The target is the mRNA interferase YafQ from Gammaproteobacteria.

Target sequence: MKKISVSNQCKRDIRSHYLQLITPEWAEVLHTLCQGLPLPERYRDYALSGDLQGLRDCHVKPDLVLLYRRGEKAIELVRLGSHSELGIG

Starting binder sequence: NEEKKKKVKIGGIEIEASPDKLEIEVTEVPTRDEAVEAILYMMEVISQLKNGKVEMKLPKEVEALLQ

Structure prediction before any mutation:
Amino acid sequence: MKKISVSNQCKRDIRSHYLQLITPEWAEVLHTLCQGLPLPERYRDYALSGDLQGLRDCHVKPDLVLLYRRGEKAIELVRLGSHSELGIG
Amino acid sequence: NEEKKKKVKIGGIEIEASPDKLEIEVTEVPTRDEAVEAILYMMEVISQLKNGKVEMKLPKEVEALLQ
Repeated sequence: MKKISVSNQCKRDIRSHYLQLITPEWAEVLHTLCQGLPLPERYRDYALSGDLQGLRDCHVKPDLVLLYRRGEKAIELVRLGSHSELGIG
Repeated sequence: NEEKKKKVKIGGIEIEASPDKLEIEVTEVPTRDEAVEAILYMMEVISQLKNGKVEMKLPKEVEALLQ
């Protein structure tokens, strides 16, 4: 099992989106990632490239995106928000 | 069986954790601070849940507010 590490900005993102995180999909995403397992297709998990190389993008909800990194010992939560909030589409 | 259950209540959110199960029950709409505290605790428990299940119980009125 991997630990969860949360960036300061992502803590602020969590506060902004708290009502969408007391949900089965948030719990499933985190549990699956901590187990080192691939996310189900519905979460549309992708590796990012370019300036965001090393990060992954998954859709907790259709317009609630988690940007995260798979560290050696931790899942690192970097950002959480809508596509427009994160400037990704 | 060794059952080491831990139960935490943060406002209207009850979180029950054991080595093989995380159960979250929301009985009242939480304040933002309560929800954030519960979310962070939930995430910590999830990172330690080996072969367990995660289960949530949300009344319809709460579910509608949480979208």

None of these binders has been made or assayed, and all structures and binding effects are computed predictions.

## Trial 1: D33E and S47E

The starting design is the initial template. In its first helix, D33E replaces an aspartate that forms a salt bridge with target R15, and S47E replaces a serine lying against target K3 and I4. The pair is predicted to be tolerated, but brings no gain and is not kept. E33 preserves the salt bridge, while E47 retains the serine's contacts and adds a hydrogen bond to the backbone of target I4.

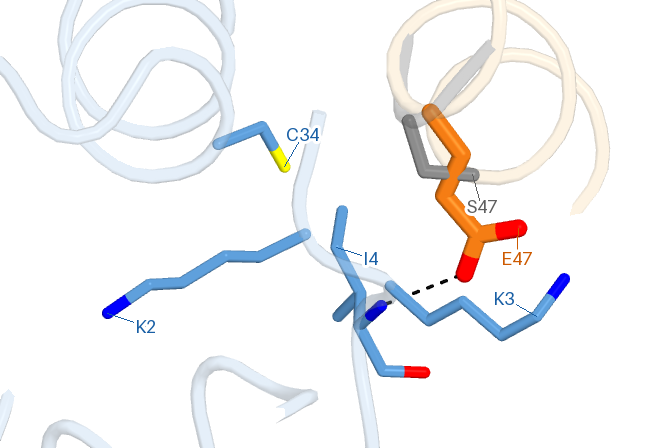
S47E, with the old side chain in gray, the new one in orange, and target K2, K3, I4 and C34 in blue. Dashes in these pictures mark polar contacts in a single prediction; the text goes by what most predictions agree on, which may be fewer bonds.

## Trial 2: R32Y and I46N

Both mutations fall in the binder's first helix. R32Y replaces an arginine resting on target Y18 and the similarly charged R15, and I46N replaces an isoleucine contacting target A27, L30 and H31. Predicted affinity decreases sharply, and the template stands. The binder docks differently, with Y32 still against R15 and Y18 but N46 only grazing the target. A polar amide probably suits the surface around A27 and L30 poorly, although the two mutations are not tested separately.

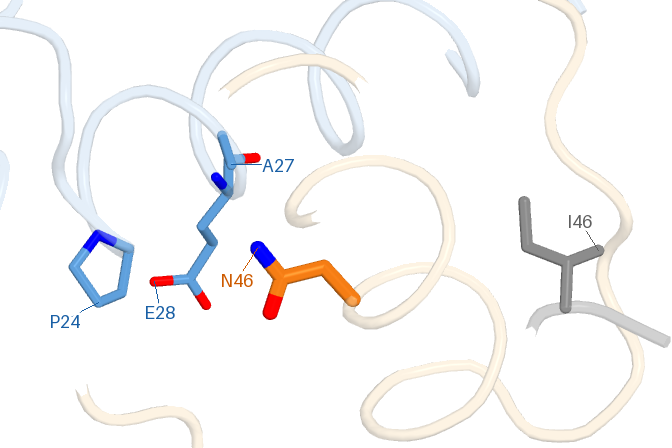
I46N near target P24, A27 and E28, with the old binder superposed on the new pose.

## Trial 3: M56N

M56N alters the binder's fourth strand, where methionine covers target I22, T23 and P24. The mutation is predicted to be damaging and is discarded. N56 retains only P24. Elsewhere, binder V54 gains target A27, but R32 no longer rests on target R15 and L49 loses its backbone hydrogen bond to target H31. Asparagine is likely too short and polar to cover this patch.

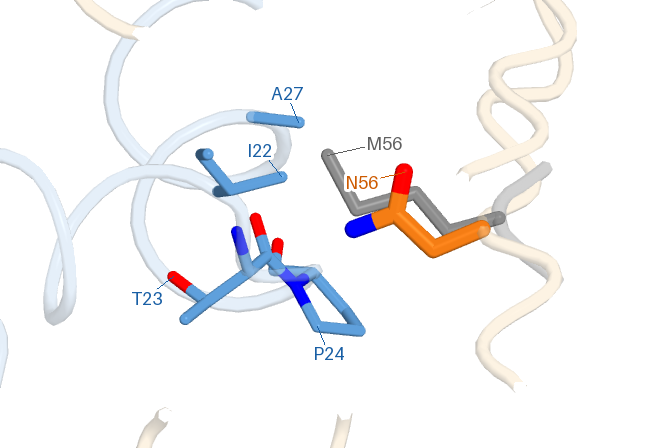
M56N beside target I22, T23, P24 and A27.

## Trial 4: L66I

Near the binder's C-terminus, L66I replaces a loop leucine touching target L19 and I22. Predicted affinity is essentially unchanged, so the template keeps leucine. I66 contacts L19 alone, suggesting that reaching I22 from this position matters little.

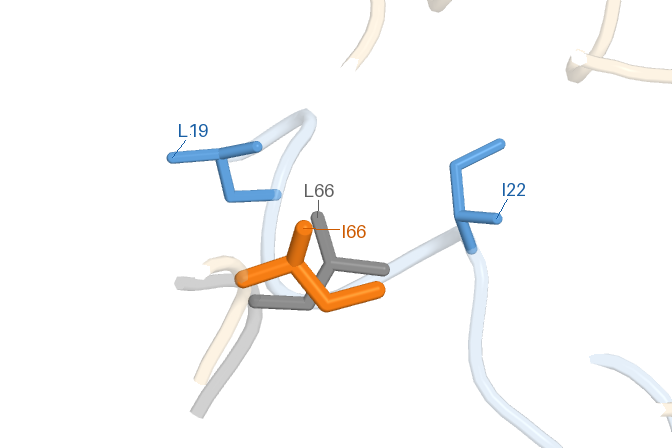
L66I beside target L19 and I22.

## Trial 5: I46M and L65E

I46M changes the binder residue facing target A27, L30 and H31, while L65E changes a second-helix leucine that brushes target L19. Together they are predicted to be tolerated, and neither is carried forward. M46 contacts target L30, H31 and C34, E65 has no persistent partner, and several other first-helix contacts rearrange. Taken with trial 2, this suggests that hydrophobicity matters more than exact shape at position 46.

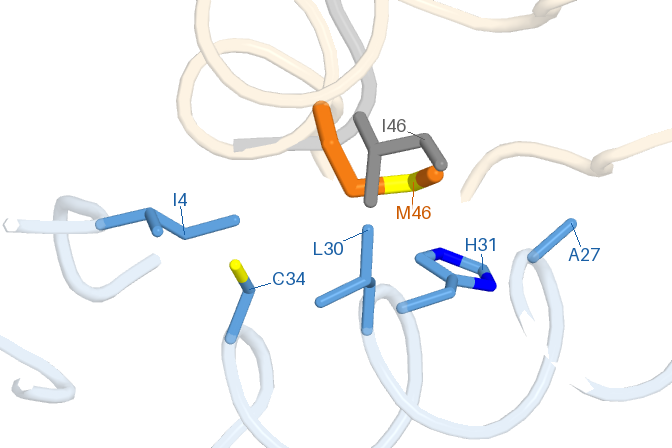
I46M among target I4, A27, L30, H31 and C34.

## Trial 6: M43L and S47P

In the binder's first helix, M43L replaces a methionine touching target I4, I14, W26 and L30, and S47P replaces the serine beside target K3 and I4. Predicted affinity holds steady, leaving the template in place. L43 meets target I4, L30 and L77, P47 adds target C34, and binder M42 and V54 both gain target A27. The new nonpolar contacts may offset the lost ones and any cost of placing proline in a helix.

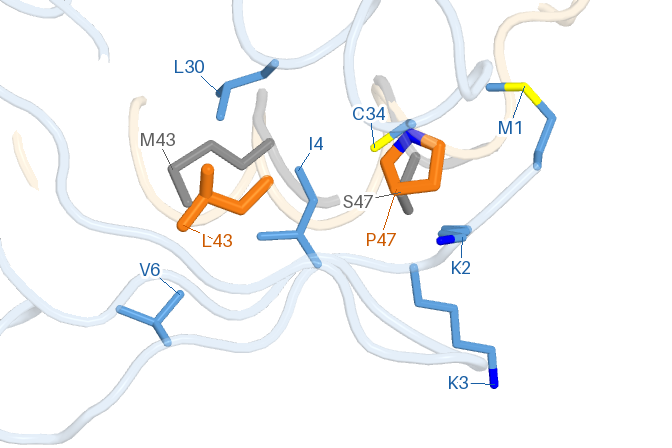
M43L and S47P with target residues including K3, I4, L30 and C34.

## Trial 7: K53P and L66I

K53P alters a fourth-strand binder residue with no lasting target contact, and L66I again replaces the leucine against target L19 and I22. The combination is predicted to be tolerated and is not adopted. P53 stays off the interface, I66 now touches target T23, and binder S47 loses target I4. The changing partners of I66 suggest a loosely positioned tail.

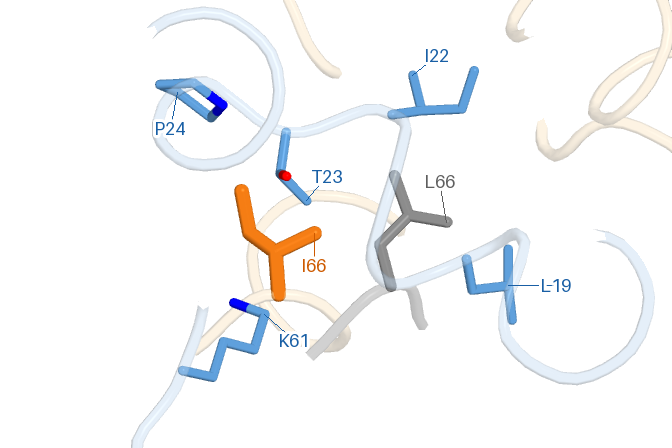
L66I near target L19, I22 and T23, with the old binder overlaid on the new pose.

## Trial 8: E28A

E28A removes the charge from a binder loop residue that has no consistent target partner. There is no appreciable change in predicted affinity, and the template is retained. A28 does not engage the target either. The backbone hydrogen bond from binder L49 to target H31 disappears, which suggests that this bond alone is dispensable.

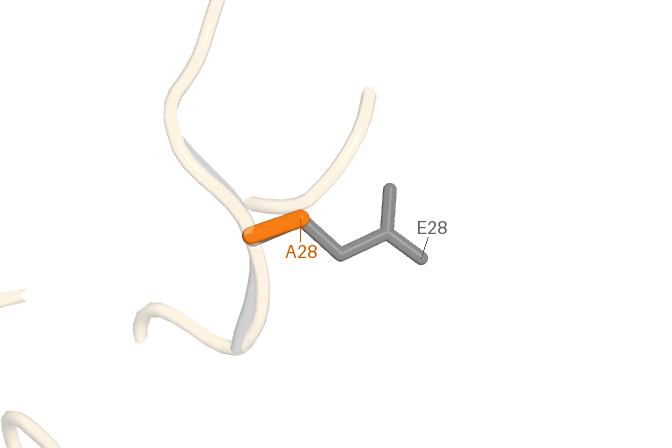
E28A, with no target residue near enough to show.

## Trial 9: R32D and I39M

R32D reverses the binder's charge beside target R15 and Y18. In the same helix, I39M replaces an isoleucine set against target I14, Y18, L21 and I22. Predicted affinity decreases, and both mutations are dropped. In an altered pose, D32 forms a salt bridge with R15 and touches target K11 and R12, while M39 trades Y18 and I22 for target W26 and L30. Both positions leave Y18, a loss that may outweigh the better charge pairing, but neither mutation can be blamed individually.

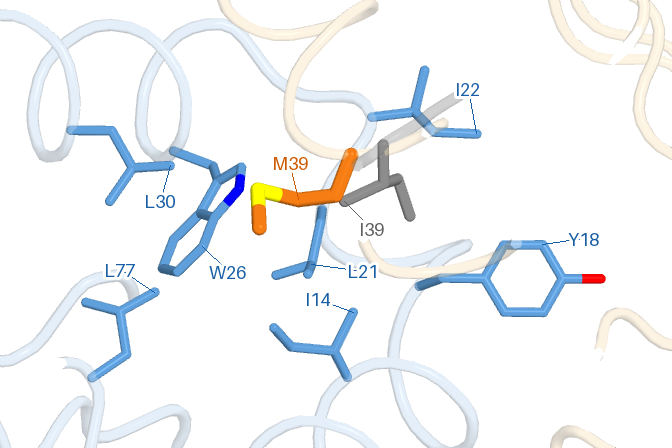
I39M among target I14, Y18, L21, I22, W26 and L30.

## Trial 10: V54I

V54I enlarges a valine in the binder's fourth strand that only just reaches target A27 and H31. The mutation is predicted to be advantageous, and this variant becomes the template. I54 sits firmly against both residues. Its extra carbon probably closes a small gap while preserving the β-branching that suits a strand.

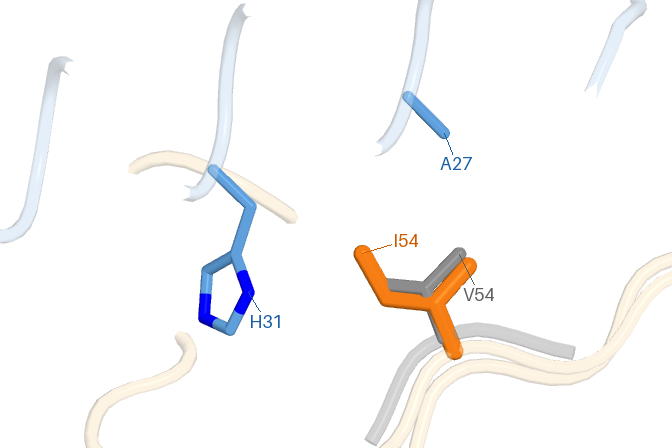
V54I beside target A27 and H31.

## Trial 11: T31S and L66I

Two binder loop residues change: T31S replaces a threonine skimming target Y18, and L66I replaces a leucine that contacts target L19 in this template. Predicted affinity stays about level, and neither mutation is kept. Both new residues reproduce the old contacts, as might be expected of conservative substitutions.

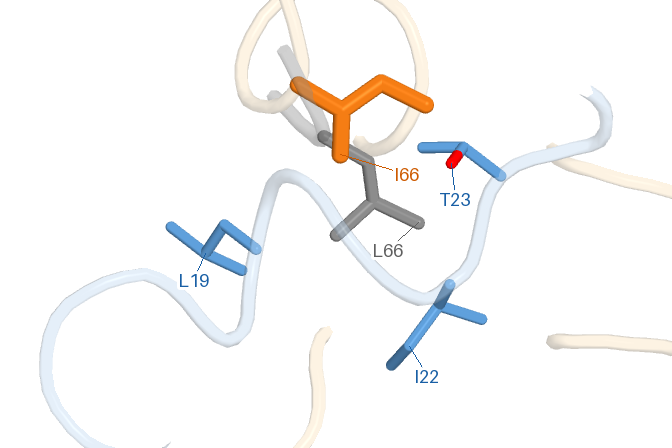
L66I near target L19, I22 and T23.

## Trial 12: L40Y and M56F

L40Y replaces a leucine in the binder's first helix that lacks a stable target contact, and M56F replaces the methionine over target I22, T23 and P24. Predicted affinity increases, and both mutations join I54 in the template. F56 keeps the methionine's partners and adds target A27. Y40 lightly touches target V6, K11 and I14, while binder M43 loses I14. The broad, rigid ring of F56 is a plausible source of the gain, consistent with the decline seen for asparagine, but a contribution from Y40 cannot be excluded.

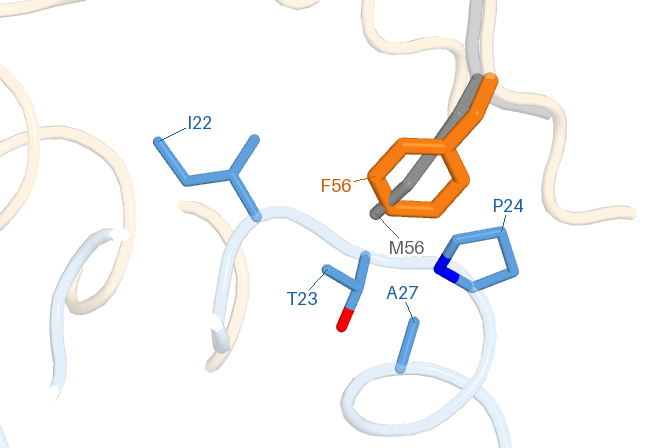
M56F beside target I22, T23, P24 and A27.

## Trial 13: I54V

I54V restores the starting residue where the binder's isoleucine contacts target A27 and H31. The reversal is predicted to be damaging, so I54 stays. V54 holds A27 but loses H31. This mirrors trial 10 and supports the inference that the longer side chain helps by reaching the histidine, even with Y40 and F56 present.

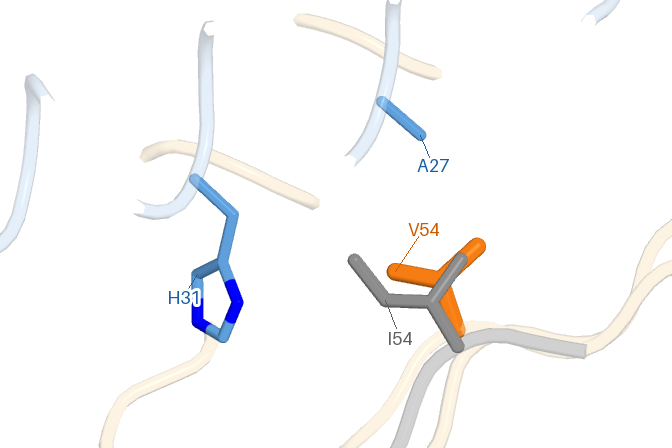
I54V beside target A27 and H31.

## Trial 14: P19K

P19K puts a positive charge in a binder loop, replacing a proline with no sustained target contact. It is predicted to be tolerated, and the template is unchanged. K19 likewise finds no partner, which probably explains the lack of effect.

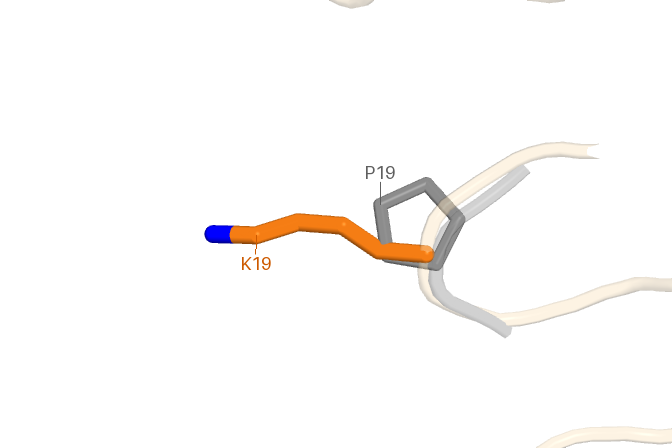
P19K, with no target residue within drawing range.

## Trial 15: L65A and L66I

L65A and L66I replace adjacent binder leucines that both graze target L19, with L66 also brushing target I22. Predicted affinity hardly moves, and the pair is set aside. A65 remains a marginal contact, while I66 and binder P30 settle against L19. Closer packing on this target leucine appears to offer little net benefit.

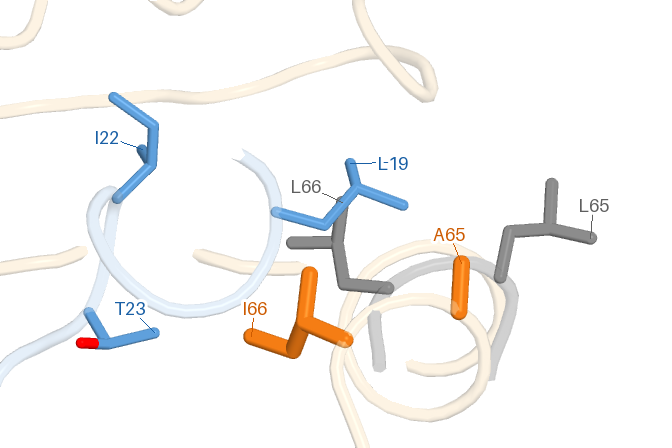
L65A and L66I near target L19, I22 and T23.

## Trial 16: L49E

L49E replaces a binder loop leucine that lies against target H31 and hydrogen-bonds to it through the backbone. The mutation is predicted to be severely damaging and is rejected. E49 leaves H31 and makes only glancing contact with target M1. Binder K50 also loses its backbone hydrogen bond to target Q35, although S47 gains target K3. Because losing the L49 hydrogen bond is tolerated in trial 8, the likelier cause is the loss of leucine's nonpolar packing, together with wider disruption of the loop.

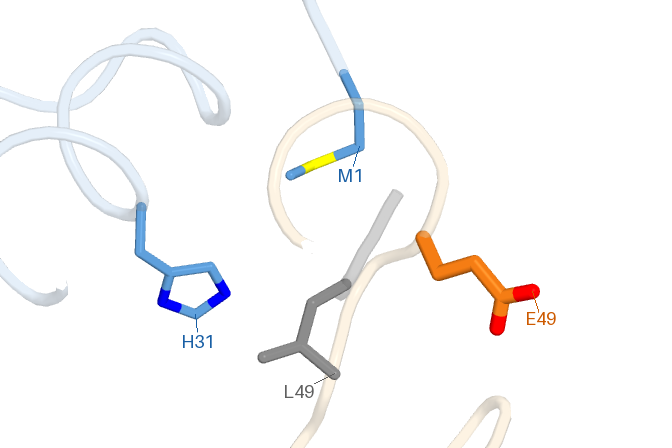
L49E with target M1 and H31.

## Trial 17: P30N and Q48R

P30N replaces a binder loop proline at the edge of target Y18 and I22, and Q48R replaces a first-helix glutamine that just touches target M1. Predicted affinity decreases, so the template remains. N30 has no persistent contact, and R48 stays marginal. Binder I39 loses target I14, while binder I13 gains target I22. These small shifts do not clearly explain the result, though proline may help hold the loop in shape.

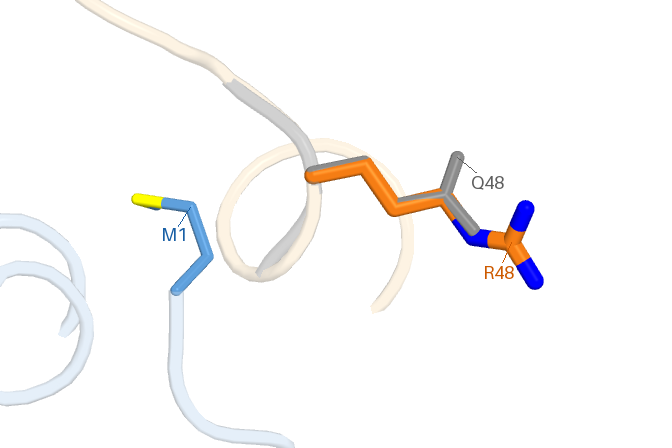
Q48R near target M1.

## Trial 18: D33N and Q67M

D33N neutralizes the binder aspartate paired with target R15, and Q67M replaces the terminal glutamine, which skims target L19 and K61. The mutations are predicted to be tolerated but are not retained. N33 hydrogen-bonds to R15, and M67 has only a light contact with K61. A neutral polar partner thus appears able to stand in for the salt bridge.

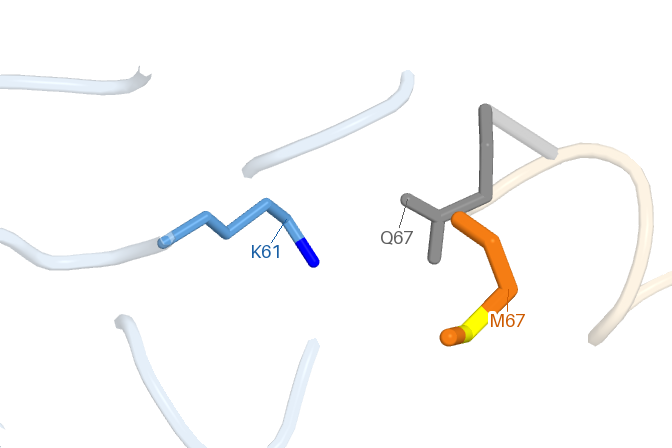
Q67M near target K61.

## Trial 19: Y41A

Y41A removes an aromatic ring from the binder's first helix, at a position without regular target contact. Predicted affinity is much the same, and the template keeps tyrosine. A41 is also uninvolved in the interface, so the ring probably contributes little to it.

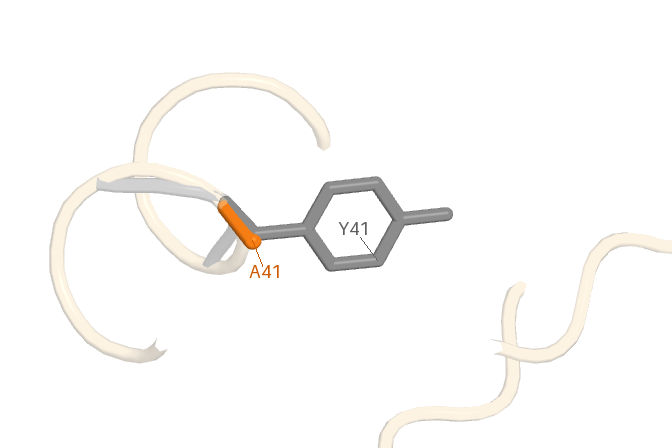
Y41A, with no target residue close enough to appear.

## The resulting design

The best design carries L40Y, V54I and M56F. Its predicted affinity is much higher than that of the starting binder, and its interface is modelled with confidence.

Final sequence: NEEKKKKVKIGGIEIEASPDKLEIEVTEVPTRDEAVEAIYYMMEVISQLKNGKIEFKLPKEVEALLQ

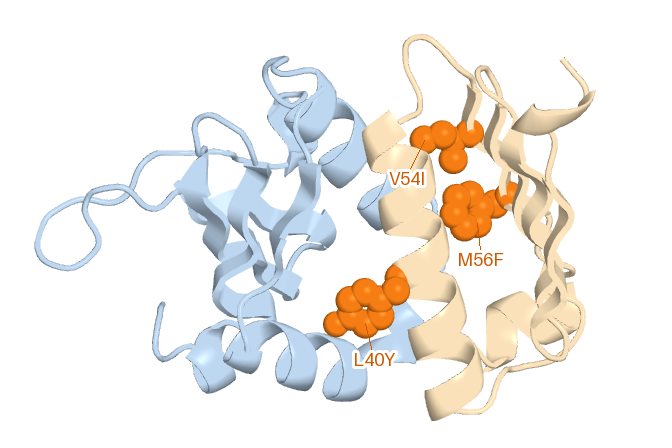
The final complex, with the target in pale blue, the binder in pale orange, and the side chains changed by L40Y, V54I and M56F as orange spheres.

## What the predictions favor against YafQ

The predictions favor a binder helix that presents a hydrophobic face to the target. Binder I39 lies against target I14, Y18, L21 and I22, M43 against W26 and L30, and I46 against A27, L30 and H31. Leucine at 43 and methionine at 46 are accommodated in the combinations tried. Near the start of the helix, binder R32, A35 and V36 cover target R15 and Y18, and position 33 can meet R15 with either an acid or an amide.

Beside this helix, the models favor nonpolar side chains large enough to reach the target's surface from I22 to H31. These are binder L49 against H31, isoleucine rather than valine at 54 against A27 and H31, and F56 across I22, T23, P24 and A27, although the benefit of F56 is seen only together with Y40. The backbone of binder L49 and K50 adds hydrogen bonds to target H31 and Q35.

The predictions argue against glutamate at binder position 49 and a short polar residue at 56, and probably also at 46. The paired mutations R32D with I39M and P30N with Q48R are also disfavored, so a new salt bridge should not be assumed to repay disturbed packing. The substitutions tried in the binder's C-terminal tail, and at positions 19, 28, 41 and 53 off the interface, leave predicted affinity about where it is.